Engineer: The target is a DNA-binding helix-turn-helix protein: MQNIVEFIKEEMSNRGMTYDLLAEKAGTTRQNLWTKLNKNTRPNFETVRKILAALDYDLVVEKKKGAADPGEKEIADFFASTDEEQVSYECVQALFSTMGYSLELKTHKNEENVKQGIDNY

The starting antibody Fv, with heavy (HC) and light (LC) chains each numbered sequentially, is: VH: QVQLKQSGAELMKPGASVKISCKATGYNVTSYDLEWVKQRPGHGLEWIGEIDPDSGTANYNEKFKGKATLTADTSSNTAYMQLSSLTSEDSAVYYCARAVIYIFFKHLSKVLDFWGQGTSVTVSS VL: DIQLTQSPASLSASVGETVTITCRASGNIHKALAWYQQKQGKSPQLLVYNAKRLGDGVPSRFSGSGSGTQYSLKINSLQPEDFGNYYCQHGGVHLLTFGGGTKLELK

Here is the predicted structure of the unmutated complex.
């Protein structure tokens, strides 16, 4: 099990990436990014998704061994009823886990990086 | 490295049945749904159905209910599609493909990230 | 059920030209749209997912765009290896649907 904030900081260190550069790629300010990663908060899901996208990671859903097929409707209903600005990454991760799924990170590289894969976020 | 290897080409008589295999390597087949796709010249790509290899549950395009039967054997990491009561309309290339589920904009997106090489089925007249 | 209408059905172009292929959904698909390339005699390969994300190893001359019901694939500066068939696809909660395809031929 890996703390997502620790993972992000480790990736920044391994790449020699500054808060300025990551904030620019993630469509936020340096101060906002620093606060999210350093104030021992539980960052919301949308914030983590944007930061991970800026680090060329996609979030994918994998079925755990023995999982019931599928809670796709339940997952869709959850997202339809949820403000991503309010729900933490860990909460979403726990929801998928109870449905028999795990959130996994898949590295993604583009020659020009399709601008974070995020329009106007 | 993810690969999907399908069984070889089949020449079949009308009314027969054929079973196509799709062996996964580089991952455990129970972690992803497998999709089946038909391609005839002039008809593009048609989705046949999908199987969850872990539960054995299959979902079908209404057009292929009664034509296709999807199964899986997790011990061999292999999925299967059986086509029954073959006609000339069933002459096509058939693909298996792995489905990945992305989370984007509060929605799930199923995407086919790896495809088998295809299996040609020819139904003689 | 979501239906995808892809246009044009065929397109002739020269190496170095820029082309655009469109895909229209019968309802809002919330950018859950992928594009596949199929070269002659080969299986389809993922080009674009989630409307605009390039698949692994896909050249930057490819770009996807769109939202709601309207989506496009643009190929800048066509190369000889780009000729073939292109398909859009939506995979939602229940069903996978493909567009009718676009055949891109050398003029």

Analyst: All structures and binding effects here are computed, not measured.

Engineer: The first candidate is HC L108→D, in CDR-H3. What happens?

Analyst: The modelled interaction is about as strong as before. The starting design has no reliable pose, while the aspartate hydrogen-bonds to target Y19 and W34. These bonds bring no clear gain, so the starting design remains the parent.

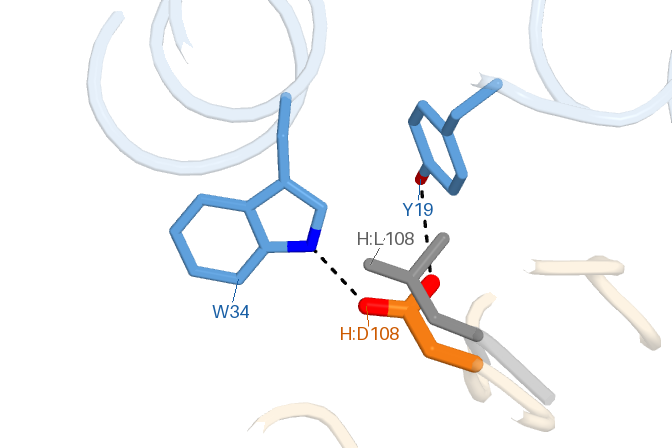
HC L108→D near target Y19 and W34, with the old binder overlaid on the new pose (old side chain gray, new orange, target blue). Here and below, any dashes link polar atoms that lie close in one sampled model; the discussion ignores those that don't recur across predictions.

Engineer: What about HC I101→Y + K110→H, in the same loop?

Analyst: The pair is predicted to be damaging and is dropped. Neither parent nor candidate has a dependable pose, so contacts cannot explain why.

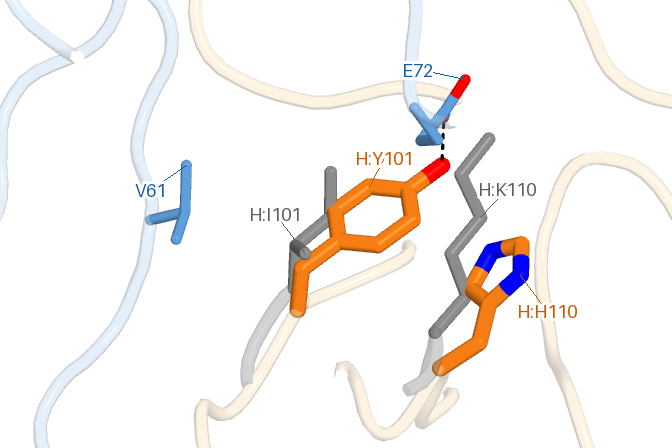
HC I101→Y + K110→H with target V61 and E72.

Engineer: And HC D54→Y, in CDR-H2?

Analyst: It is predicted to be tolerated, without benefit. Where the parent's placement is uncertain, the tyrosine rests against target K65 and G66 and hydrogen-bonds to the latter's backbone. The parent stays.

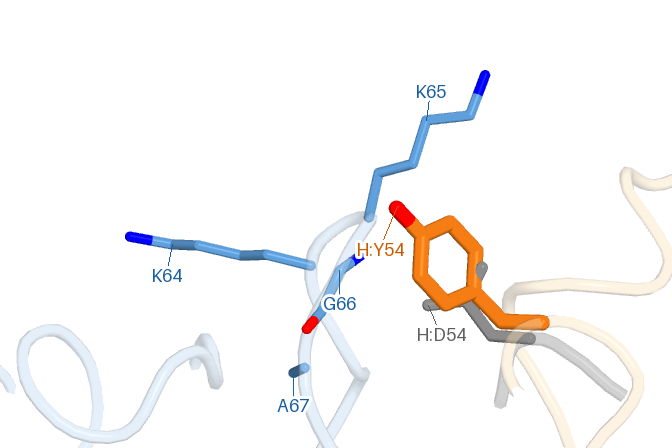
HC D54→Y beside target K64 through A67.

Engineer: How does HC K106→F, in CDR-H3, fare?

Analyst: The modelled interface improves, and this becomes the parent. The lysine version has no settled pose, whereas phenylalanine nestles among target F45, F79, T82, D83, E84 and V87. A nonpolar ring probably suits this partly aromatic pocket better than a charge that is costly to bury.

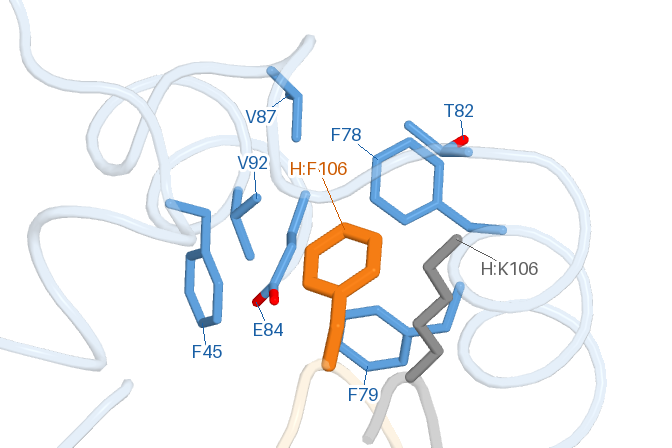
HC K106→F among target F45, F78, F79, T82, E84, V87 and V92.

Engineer: Next is HC I101→L + I103→V, also in CDR-H3.

Analyst: The modelled interaction gets stronger, and both replacements carry forward. Before and after, HC 101 and 103 form backbone hydrogen bonds with target strand residues V61 and L59, respectively. The leucine still touches target V61 and E72. The smaller valine keeps target F45, F79, F96 and L103 but loses V61. The fit along the strand may be easier, though neither replacement can be credited alone.

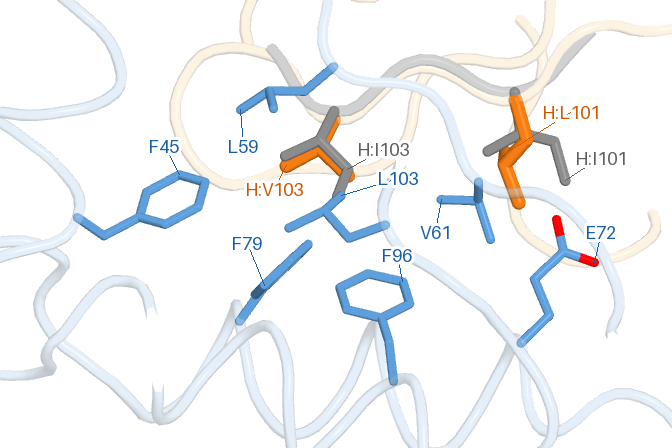
HC I101→L + I103→V with target F45, L59, V61, E72, F79, F96 and L103.

Engineer: What does LC K31→I + Y49→H do?

Analyst: The modelled interface deteriorates, so the parent stands. LC 31, in CDR-L1, has no lasting target contact with either side chain. In the framework, histidine keeps the tyrosine's packing and hydrogen bond with target D58. Elsewhere, HC Y32 gains a hydrogen bond to target E62, while HC D52 nears the like-charged target D69. That repulsion might contribute, but the cause is unclear.

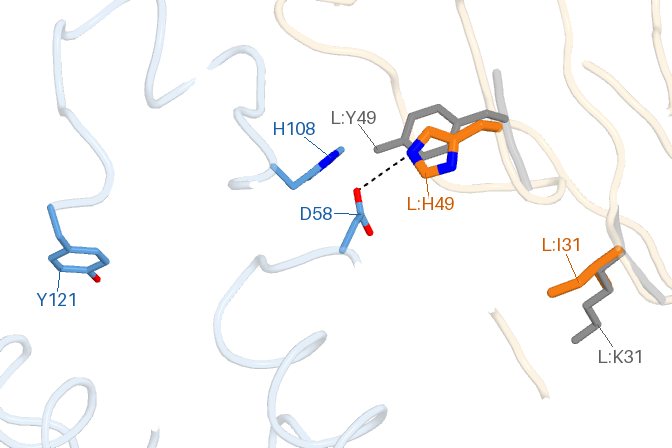
LC K31→I + Y49→H with target D58, H108 and Y121.

Engineer: And HC V103→P + F106→Y?

Analyst: The modelled interaction gets weaker, and neither is kept. Proline has no amide hydrogen to donate, and the backbone bond to target L59 disappears, along with contacts to target F96 and L103. The tyrosine gives up the phenylalanine's pocket and makes a backbone bond to target A80. The whole pose shifts, and either replacement could be responsible.

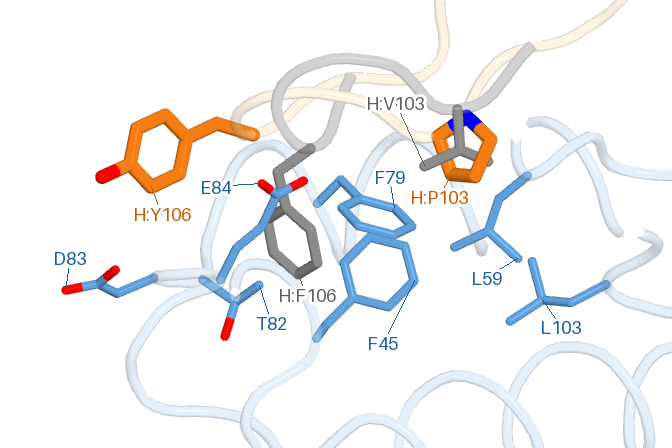
HC V103→P + F106→Y with target F45, L59, F79, T82, D83, E84 and L103.

Engineer: In CDR-H2, what comes of HC D52→Y + D54→E?

Analyst: The modelled interface improves greatly, making this the parent. HC 52 trades a salt bridge with target K63 for packing against K63 and P70. HC 54 only grazes the target loop around G66, before and after. HC F104 and LC K31 also pick up target Y121. A broad ring lying against proline and the lysine's hydrocarbon stem plausibly helps, but the two replacements are not tested separately.

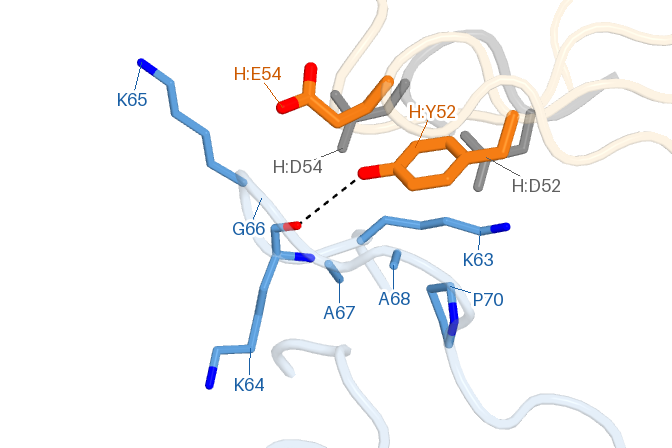
HC D52→Y + D54→E along target K63 through A68 and P70.

Engineer: How about HC S31→D + V100→Q, in CDR-H1 and CDR-H3?

Analyst: The modelled interaction holds level, and the parent is retained. HC 31 stays at the fringe, near target K63. The valine merely brushes target V60, while glutamine hydrogen-bonds to the backbone of target V61. Polar groups must shed water to pair, which may offset the new bond.

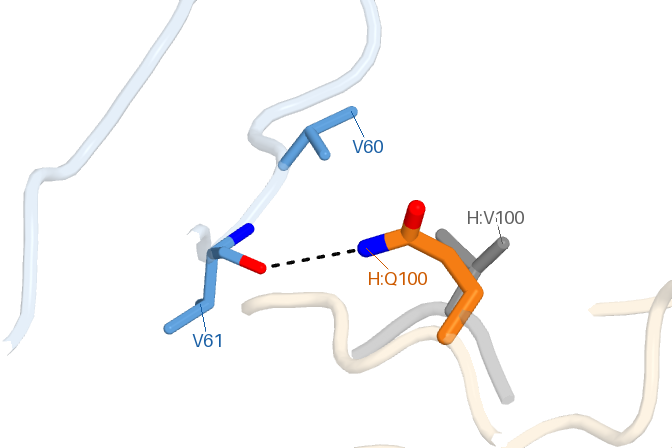
HC V100→Q with target V60 and V61.

Engineer: What about LC V93→A, in CDR-L3?

Analyst: This is predicted to be tolerated but is not adopted. Alanine keeps the contact with target E72 and loses target K73, while LC H94 gains a hydrogen bond to target E72. The valine's extra bulk appears dispensable.

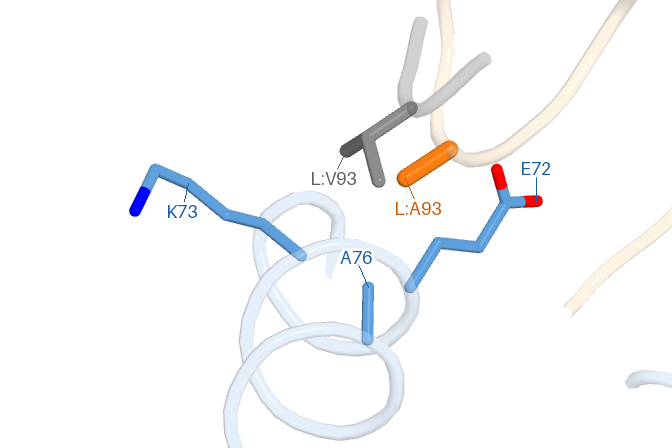
LC V93→A near target E72, K73 and A76.

Engineer: And the combination HC Y102→F + LC V93→A?

Analyst: The modelled interface is no better or worse, leaving the parent in place. The alanine again touches just target E72. In CDR-H3, phenylalanine lies against target D58 and V60 as tyrosine does, suggesting that the hydroxyl adds little.

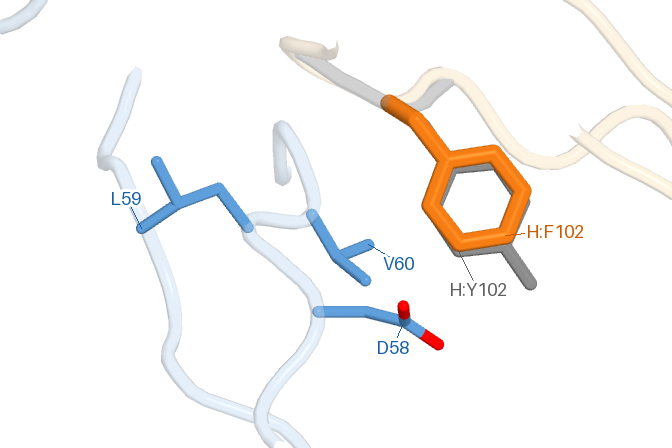
HC Y102→F beside target D58, L59 and V60.

Engineer: What happens with HC F106→Y + LC K31→I?

Analyst: The modelled interaction gets much weaker, and the candidate is discarded. Tyrosine hydrogen-bonds to the backbones of target E46 and E84 but loses target T82, V87 and V92. LC 31 loses target Y121. The pocket may accommodate a hydroxyl poorly, yet each replacement also appears in an earlier pair predicted to be damaging, and neither is isolated.

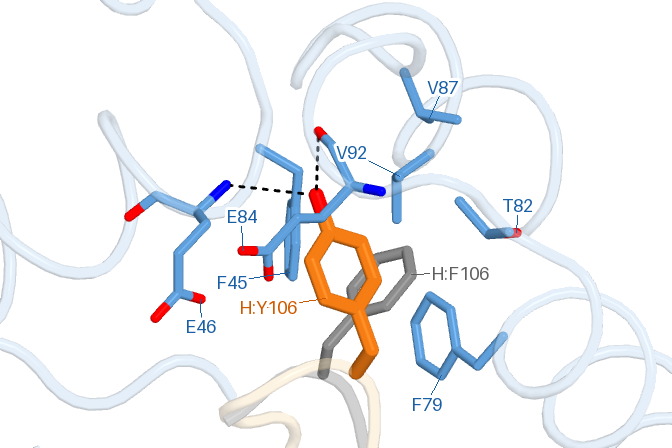
HC F106→Y among target F45, E46, F79, T82, E84, V87 and V92.

Engineer: Next is HC D33→F + T57→P, in CDR-H1 and CDR-H2.

Analyst: Together they are predicted to be damaging, so both are left behind. HC 33 exchanges its salt bridge with target K63 for contact with target Y101. HC 57 loses its hydrogen bond to target D69 and only skims target A68. Losing these polar links probably outweighs removing a negative charge near target E72.

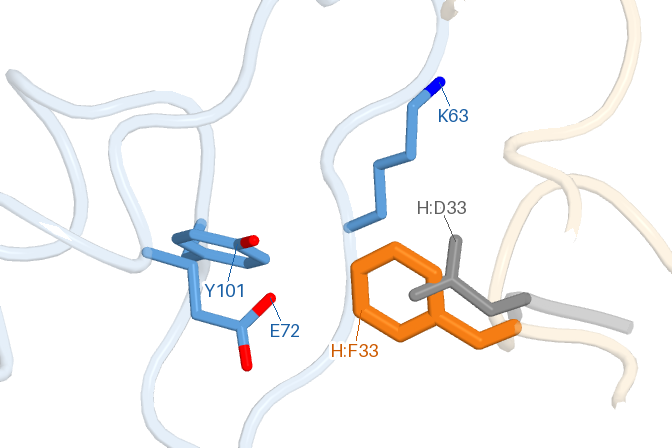
HC D33→F with target K63, E72 and Y101.

Engineer: How does HC Y102→F + F105→E, in CDR-H3, do?

Analyst: Predicted binding is essentially unchanged, and the parent stays. HC 102 keeps target D58 and V60. HC 105 swaps packing against target R49 and Y121 for a salt bridge with that arginine, but sits near the negative target E46. The gains and losses may cancel.

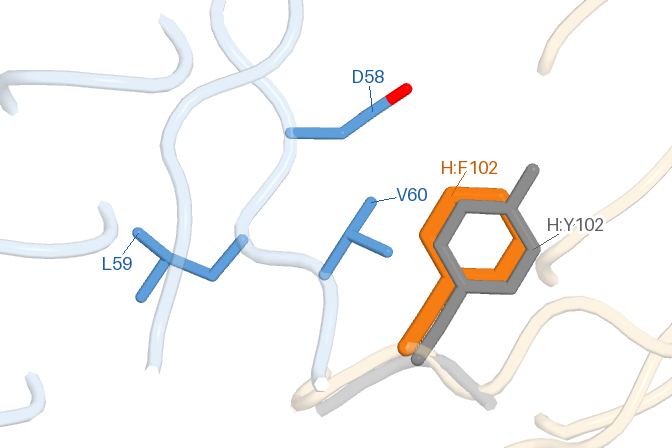
HC Y102→F with target D58, L59 and V60.

Engineer: And HC F104→L, in the same loop?

Analyst: It is predicted to be tolerated, with no gain to carry forward. The phenylalanine touches target Y121, whereas leucine finds no consistent partner, so that contact seems to matter little.

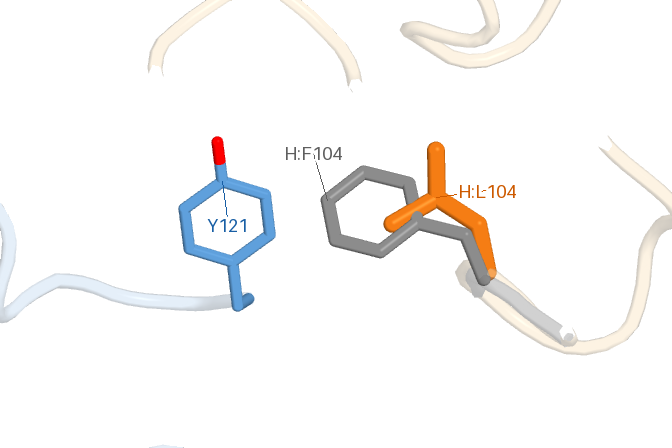
HC F104→L near target Y121.

Engineer: Which design is best overall?

Analyst: The one carrying HC D52→Y + D54→E + I101→L + I103→V + K106→F. Its modelled interaction is far stronger than the starting design's, and its interface is confidently predicted.

Its sequence is: VH: QVQLKQSGAELMKPGASVKISCKATGYNVTSYDLEWVKQRPGHGLEWIGEIYPESGTANYNEKFKGKATLTADTSSNTAYMQLSSLTSEDSAVYYCARAVLYVFFFHLSKVLDFWGQGTSVTVSS VL: DIQLTQSPASLSASVGETVTITCRASGNIHKALAWYQQKQGKSPQLLVYNAKRLGDGVPSRFSGSGSGTQYSLKINSLQPEDFGNYYCQHGGVHLLTFGGGTKLELK

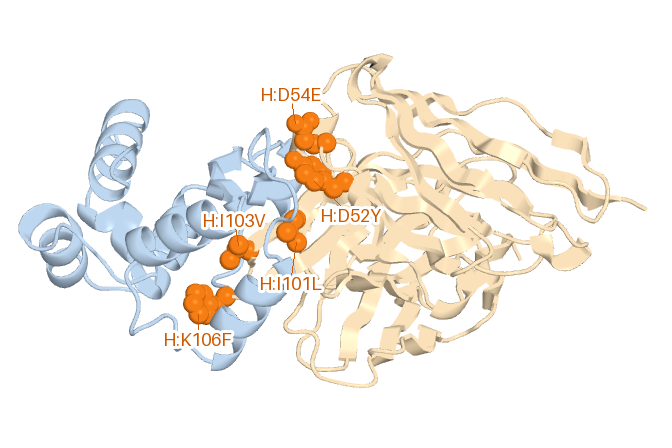
The final complex, with the target pale blue, the binder pale orange and side chains that differ from the start as orange spheres.

Engineer: So what does this target want from a binder?

Analyst: The predictions favor a CDR-H3 that pairs its backbone with target L59 and V61 and covers the nonpolar surface around target F45 and F79. That means aliphatic side chains at HC 101 and 103 and phenylalanine at HC 106. Around target K63 to P70, they favor tyrosine at HC 52 together with glutamate at HC 54, while keeping the polar links from HC D33 and T57. LC Y49 and R53 hold target D58 in the model.

There appears to be latitude at HC 102, 104 and 105 and at LC 93, and an extra hydrogen bond or salt bridge is no guarantee of improvement. On evidence from paired replacements only, the predictions argue against proline at HC 103 or 57, tyrosine at HC 106, phenylalanine at HC 33, and LC K31→I + Y49→H.